# Nanobody variants against a glutaredoxin domain-containing protein

The target is a glutaredoxin domain-containing protein from Mesangiospermae.

Target sequence: MDRVMKMASERAVVIFTLSSCCMCHTVTRLFCDLGVNALVHELDQDPRGKEMERALLKLLGRGPPVPAVFIGGKLVGGTNKIMSLHLGGELIPMLKNAGALWL

Starting nanobody, numbered sequentially rather than by an antibody scheme: EVQLVESGGGVVQPGGSLRLSCAASGFTSSIGAMYWYRQAAGIERELIASIIAYNYTEYVDSVKGRFTISRDNSENTMYLQMNSLRAEDTGLYYCARRERSPSGRHGLVDYWGQGTLVTVSS

The predicted pose of the binder on its target:
């Protein structure tokens, strides 16, 4: 839990992923297209990845533990939440308020 | 290989208009964030306009209302329509794009065009 929260505060956008996760690649690509320099943390490359995966599952409450997206140090959600915010026109204002966009 | 090519610069009188183009090639996404910068002599390059997603645009105050950024997603081309040009708009105009590095694992890298010169003089 503490490792997840510490890493989530390191940048305006932090995304926890697994390299085998198709939707992680989709979500990461979205932030790239928006010009957001997100910190992408691959749990399968971290010695403590399983521990962090369990913590993310608890934080999300339901659905898969990845992708897990933090904006401004706060958990926003996984794939469905991010796509819903983007399609609803809410993601870009949220990113701007967190200082993740240049203009 | 990725490439950005600006065109449309030239010499105009104050109050005139120019339309700049930036053709993008080699990028995997046609909707990636794109930017216009300008550089006057002896000054650092400054960001003046951005377009992200399909149509979310932002401008610095000095060009707001005079310049319009747009893009043709099907042709991977970005435009800058510059109206009511002033002498202080003189400079070298660059397009830029953020994209994943060639390694594919790390943060974003800025890619730049060669620049197109705009001269506003009477």
């Amino acid at each position: 839990m503490d490792r997840v929260m510490k890493m989530a505060s390191e940048r305006a956008v932090v995304i926890f992923t697994l390299s085998s996760c198709c939707m992680c690649h989709t979500v990461t690509r979205l932030f790239c297209d928006l010009g957001v320099n997100a910190l992408v943390h691959e749990l399968d490359q971290d010695p403590r990845g399983k521990e962090m995966e369990r913590a993310l599952l608890k934080l999300l409450g339901r659905g898969p533990p990845v992708p897990a997206v933090f904006i401004g140090g706060k958990l926003v959600g996984g794939t469905n939440k991010i796509m819903s915010l983007h399609l609803g026109g809410e993601l870009i204002p949220m990113l701007k308020n967190a200082g993740a966009l240049w203009l | 290989e990725v490439q950005l090519v600006e065109s449309g610069g030239g010499v105009v009188q104050p109050g005139g208009s120019l339309r700049l183009s930036c053709a993008a090639s080699g990028f995997t996404s046609s909707i990636g964030a794109m930017y216009w910068y300008r550089q006057a002599a002896g000054i650092e390059r400054e960001l003046i306009a951005s377009i992200i997603a399909y149509n979310y645009t932002e401008y610095v105050d000095s060009v707001k209302g005079r310049f319009t950024i747009s893009r043709d997603n099907s042709e991977n081309t970005m435009y800058l329509q510059m109206n009511s040009l002033r002498a202080e708009d003189t400079g070298l105009y660059y397009c830029a794009r953020r994209e994943r590095s060639p390694s594919g694992r790390h943060g974003l890298v800025d890619y730049w065009g060669q620049g197109t010169l705009v001269t506003v003089s009477s």

All structures here are generated by a model, and every effect on binding is predicted from them rather than measured.

## CDR3 and CDR1 along target residues 28 to 35

What happens with the swap R98Y in the binder's CDR3?

Prediction: It is very harmful in silico compared with the starting design, which is the running best. Binder R98 hydrogen bonds to the backbone of target G35 and lies against G35 and W102. With tyrosine, the model finds no reliable placement for the nanobody. A rigid ring probably cannot reproduce the reach and hydrogen-bonding geometry of arginine.

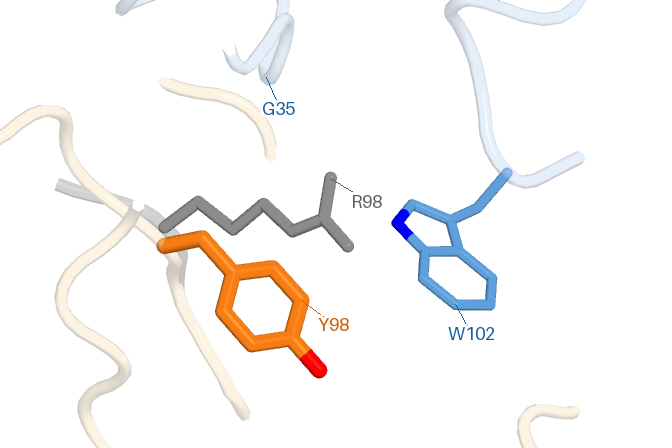
Binder R98Y overlaid on the earlier pose, with the old side chain in gray, the new one in orange, and target G35 and W102 in blue. The close-ups each come from a single predicted structure, whose polar contacts are dashed; the description keeps to bonds found in a majority of the models.

How do R100Q and H106W, both in CDR3, fare together?

Prediction: The variant is expected to be a much weaker binder than the running best. Binder R100 only grazes target T28, R29 and C32, and binder H106 has no consistent partner. The variant's pose is too uncertain to show new contacts. Such sparse starting contacts do not explain the loss, and this pair cannot assign it to either swap.

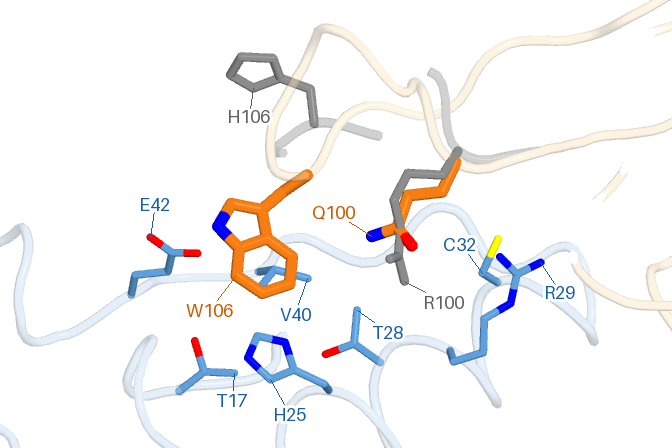
Binder R100Q and H106W overlaid on the earlier pose, near target H25, T28, R29, C32 and V40.

What do T28I and G32Y do in the binder's CDR1?

Prediction: Together they underperform badly in silico. Binder T28 hydrogen bonds to target R29, while binder G32 just brushes target D33. Isoleucine lacks threonine's hydroxyl, and tyrosine puts a large ring where there was no side chain. Either could matter, but the variant has no dependable pose to tell them apart.

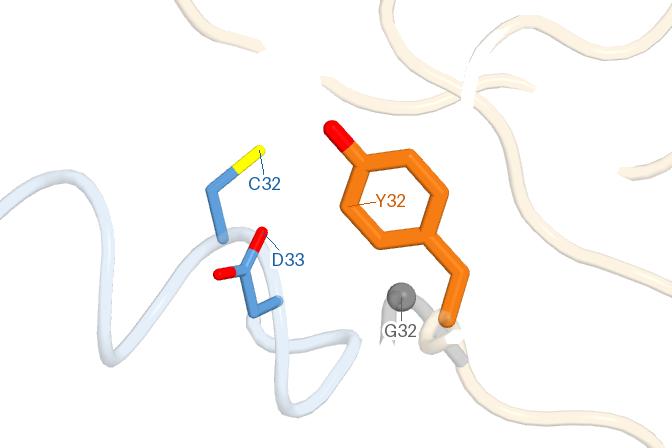
Binder G32Y beside target C32 and D33.

What follows from S29H in CDR1?

Prediction: This swap is predicted to be very harmful. Binder S29 hydrogen bonds to target D33, and with histidine the docking becomes uncertain. Histidine can also donate a hydrogen bond, so the likely difficulty is fit: a small hydroxyl may meet the aspartate at a distance that a ring cannot match.

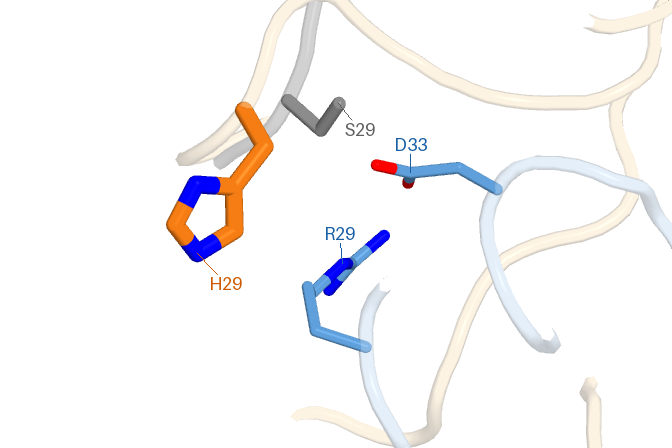
Binder S29H overlaid on the earlier pose, with target R29 and D33.

## CDR2 against target I92 and L101

How does the binder respond to I52L with Y56G?

Prediction: A far weaker binder is expected. In CDR2, I52 rests against target I92 and L101, and Y56 also covers I92. No trustworthy arrangement emerges for the variant. Glycine removes the whole aromatic side chain and leucine moves a branch point, so poorer hydrophobic packing is plausible, though each swap's share is unknown.

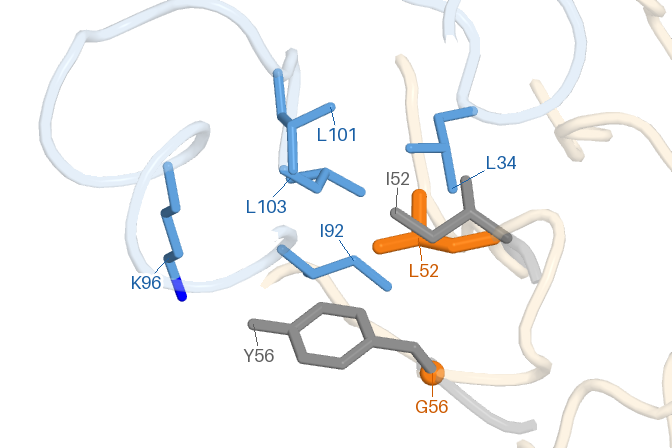
Binder I52L and Y56G overlaid on the earlier pose, with target L34, I92, K96, L101 and L103.

## CDR3 beside target N37

What is the effect of L108I in CDR3?

Prediction: The variant underperforms the running best by a wide margin in silico. Binder L108 nestles against target C32, G35 and N37, and its backbone hydrogen bonds to N37. The isoleucine version cannot be placed with confidence. Since the two residues are equal in size and similarly hydrophobic, shape seems to matter: isoleucine branches closer to the backbone.

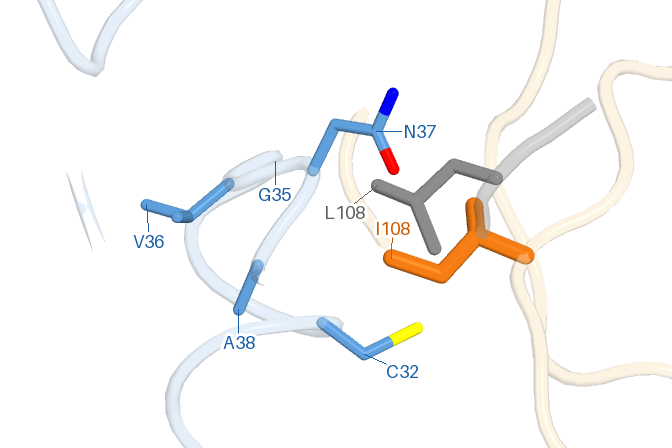
Binder L108I among target C32, G35, V36, N37 and A38.

What about T28L in CDR1 combined with L108P in CDR3?

Prediction: The pair is predicted to be highly harmful. Leucine cannot make the side-chain hydrogen bond from binder T28 to target R29. Proline shortens the side chain at binder position 108 and constrains a backbone that bonds to target N37. Both contacts are at risk, but the modelled complex is too uncertain to show what survives.

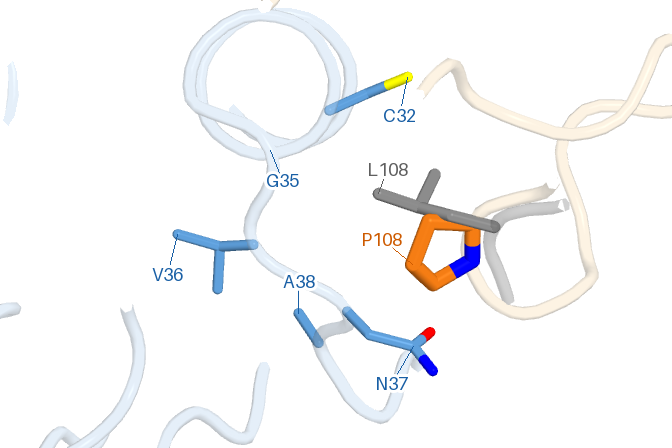
Binder L108P overlaid on the earlier pose, with target C32, G35, V36, N37 and A38.

And L108P alone?

Prediction: It too is expected to be a much weaker binder, again without a settled pose. Proline is therefore enough to cause a large loss, which leaves the effect of T28L unknown. Taken with L108I, this suggests that the target surface at C32, G35 and N37 suits leucine's particular shape and backbone geometry.

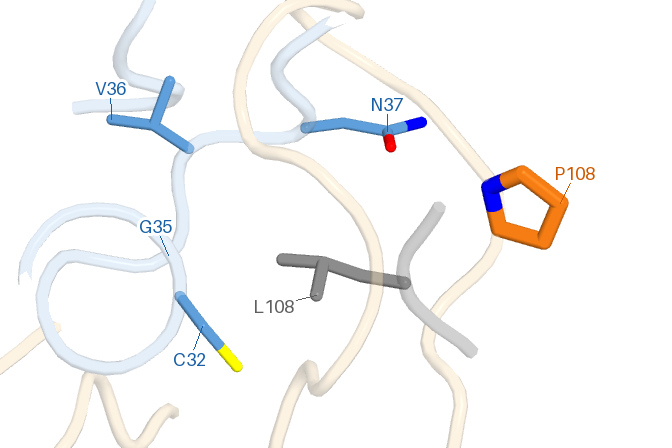
Binder L108P overlaid on the earlier pose, next to target C32, G35, V36 and N37.

What does G107P do, one residue earlier in CDR3?

Prediction: On the starting design, it underperforms severely in silico. Binder G107 makes only glancing contact with target N37, and the proline variant has no convincing placement. Proline restricts a backbone that glycine leaves free, which may alter the loop in this sequence context, but the contacts do not explain the result.

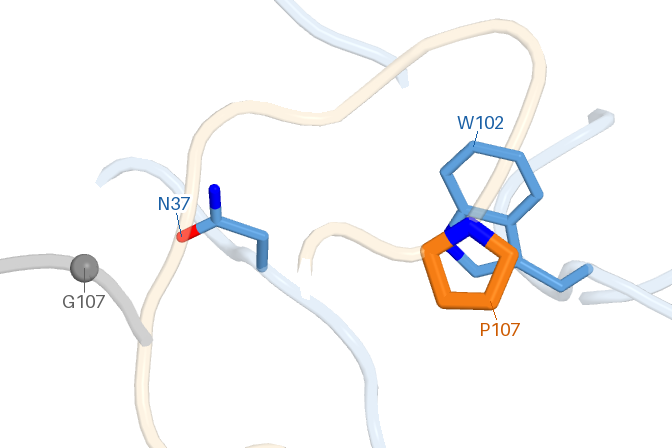
Binder G107P overlaid on the earlier pose, with target N37 and W102.

## The loops facing target R29 and D33

How does G32N in CDR1 fare?

Prediction: The swap is predicted to be very harmful. Binder G32 sits at the edge of contact with target D33, and asparagine leaves the binding mode unresolved. There is little direct interaction to lose, so glycine may be valuable for its small size or for the backbone angles it allows.

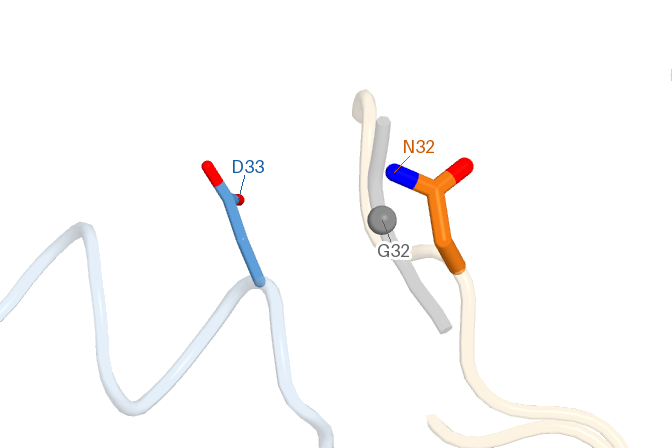
Binder G32N next to target D33.

What comes of placing R98W and E99Y side by side in CDR3?

Prediction: This variant is expected to be a far weaker binder. In the running best, R98 bonds to the backbone of target G35, and E99 forms a salt bridge with target R29. The aromatic pair yields no reliable complex. Tyrosine cannot keep the salt bridge and tryptophan is unlikely to mimic arginine, but their separate costs cannot be read here.

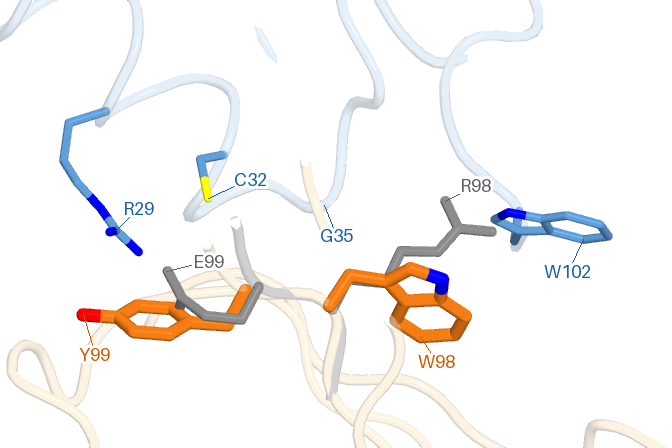
Binder R98W and E99Y overlaid on the earlier pose, with target R29, C32, G35 and W102.

What happens with G32R in CDR1?

Prediction: It underperforms heavily in silico. Arginine could in principle pair with target D33, which binder G32 only skims, yet no credible pose appears. With asparagine also faring poorly, limited room or a need for glycine's flexibility seems to outweigh any attraction between the charges.

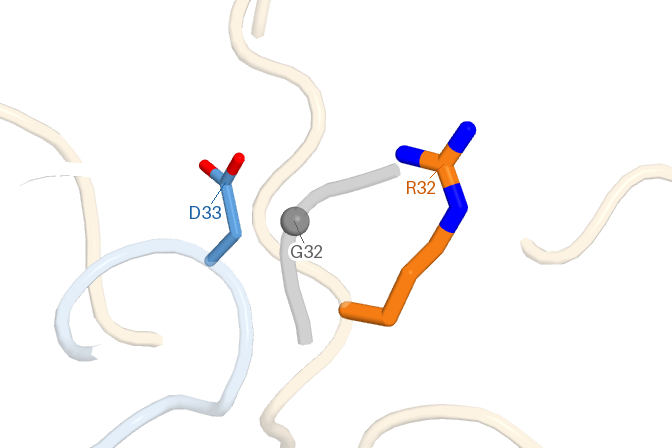
Binder G32R beside target D33.

How do G32I in CDR1 and R98E in CDR3 behave together?

Prediction: The combination is predicted to be strongly harmful. Isoleucine adds bulk where binder G32 lightly meets target D33. Glutamate replaces the arginine that engages target G35 and W102 with a shorter side chain of opposite charge. The resulting pose is uncertain, and either swap could be responsible, since both positions are sensitive on their own.

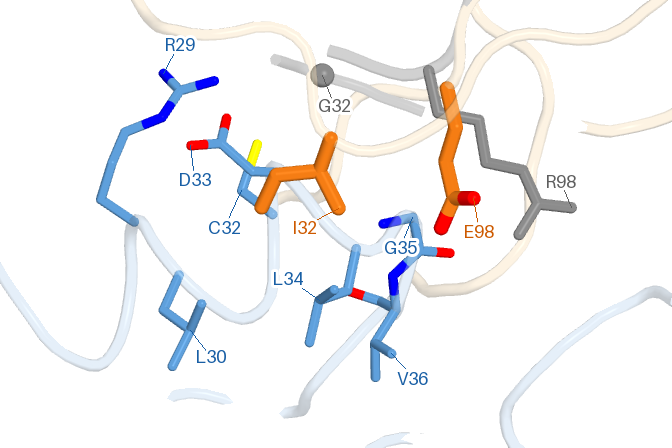
Binder G32I and R98E overlaid on the earlier pose, near target R29, C32, D33, L34 and G35.

What does T28E change in the binder's CDR1?

Prediction: It is predicted to be harmless, about level with the running best, and is not carried forward. The hydrogen bond from binder T28 to target R29 becomes a salt bridge. Elsewhere, binder I52 trades contact with target I92 for L34, and binder I31 loses its contact with target D33. These shifts may offset the new charge pair, or the salt bridge may simply be worth no more than the bond it replaces.

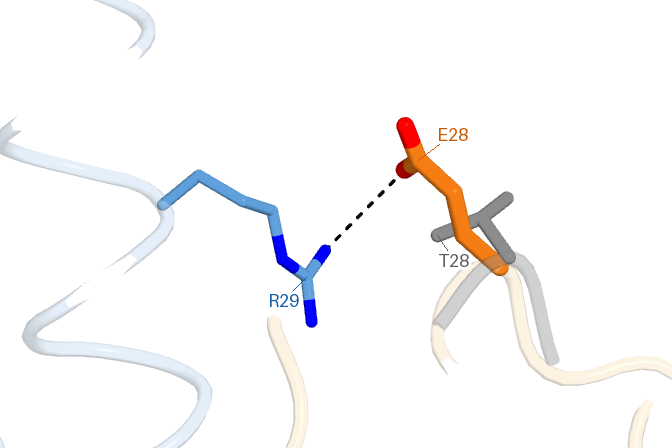
Binder T28E with target R29.

## The CDR3 and CDR2 sides of the interface

What is the result of combining H106W and G107P in CDR3?

Prediction: The variant greatly outperforms the starting design in silico and becomes the running best, so both swaps carry forward. Whereas binder H106 has no steady partner, W106 lies against target T28, F31, C32, N37, A38 and V40. Binder P107, like the glycine before it, only brushes target N37.

The broad indole ring plausibly supplies the gain by covering a largely nonpolar patch. Yet H106W does poorly alongside R100Q, and G107P does poorly alone. Proline may hold the loop in a shape that pays off only with tryptophan, or R100Q may have masked a benefit. Without a variant carrying only H106W, the credit belongs to the pair.

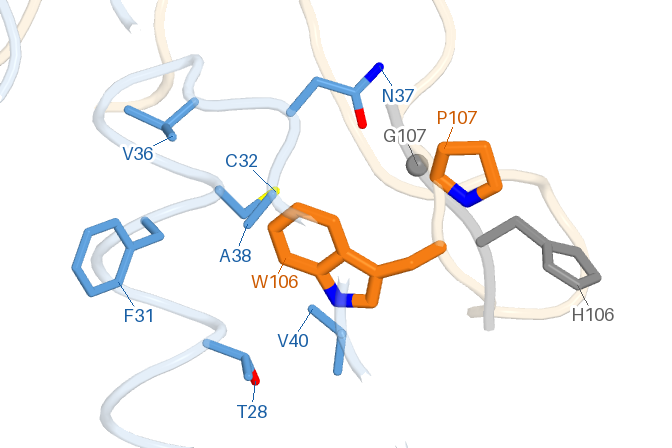
Binder H106W and G107P with target T28, F31, C32, V36, N37, A38 and V40.

How does E58D in CDR2 affect this running best?

Prediction: The swap is predicted to be helpful, and it joins H106W and G107P in the new running best. Binder D58 keeps both the salt bridge to target K96 and the packing against target L103. Binder A53 gains a backbone-to-backbone hydrogen bond with target D33, and binder E99 no longer sits close to the like charge of D33. The shorter acid may let the nanobody settle more favorably while preserving its own contacts.

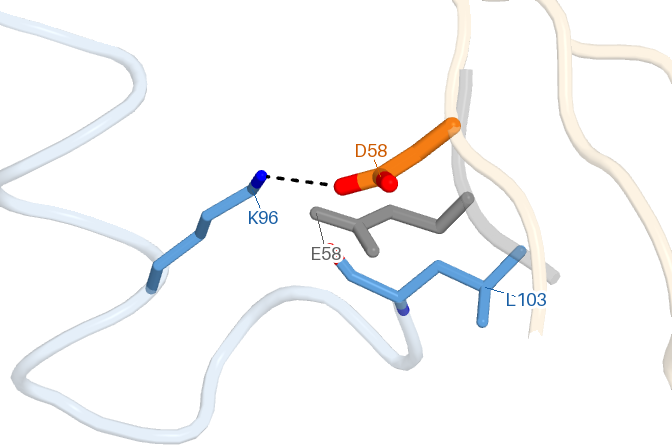
Binder E58D beside target K96 and L103.

What does R98M in CDR3 do on this background?

Prediction: A much weaker binder is expected, and the running best stands. Methionine is long and flexible, but it cannot donate the hydrogen bond that binder R98 gives to the backbone of target G35. The model no longer docks the nanobody reliably. As with tyrosine, offering nonpolar surface to target G35 and W102 appears insufficient without arginine's polar head.

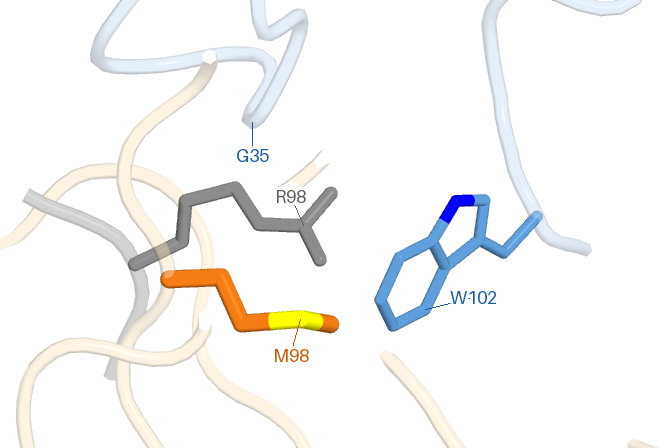
Binder R98M overlaid on the earlier pose, with target G35 and W102.

What happens with Y56V and Y59N in CDR2?

Prediction: The pair underperforms by a large margin in silico and is not kept. In the running best, Y56 lies against target I92 and K96 and hydrogen bonds to K96, whereas V56 reaches only I92. Binder position 59 hardly contacts target L103 with either side chain. Binder I52 gains contact with I92, but binder A53 loses its backbone bond to target D33. The lost K96 and D33 interactions are a likely cause, though neither swap is tested alone.

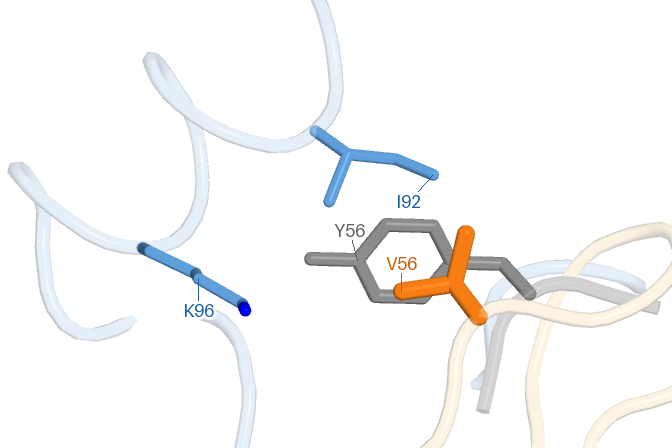
Binder Y56V with target I92 and K96.

## The whole interface

The best design overall carries H106W, G107P and E58D, and is expected to be a much stronger binder than the start, with a confidently modelled interface.

Final sequence: EVQLVESGGGVVQPGGSLRLSCAASGFTSSIGAMYWYRQAAGIERELIASIIAYNYTDYVDSVKGRFTISRDNSENTMYLQMNSLRAEDTGLYYCARRERSPSGRWPLVDYWGQGTLVTVSS

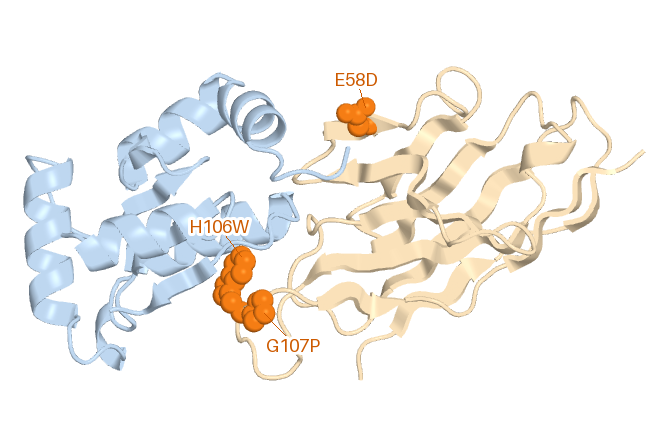
The final complex, with the target in pale blue, the binder in pale orange, and side chains that differ from the start as orange spheres.

What does this target want from a binder?

In CDR3, the predictions favor tryptophan at 106, together with proline at 107, to cover the target patch around F31, C32, A38 and V40. They also favor leucine at 108 against target C32 and N37, and arginine at 98 to bond with the target's G35 backbone and lie against its W102. Binder E99 supplies a salt bridge to target R29, though its value is never isolated.

In CDR2, they favor a short acid at 58 facing target K96. The best design also keeps tyrosine at 56 against target I92 and K96, and hydrophobic I52 against target L34 and L101, while framework L47 meets target W102 and L103. Target D33 takes hydrogen bonds from binder S29 and the backbone of binder A53, and the preferred CDR1 residues beside it are small: serine at 29 and glycine at 32. Binder position 28 accepts either threonine or glutamate.

The predictions argue against giving binder position 32 a side chain, putting histidine at 29, replacing R98 or L108, or introducing P107 without W106. Both variants that shrink Y56 also fare poorly, although each carries a second swap. Even conservative swaps need individual checking here: L108I is predicted to be very harmful, while E58D is predicted to be helpful.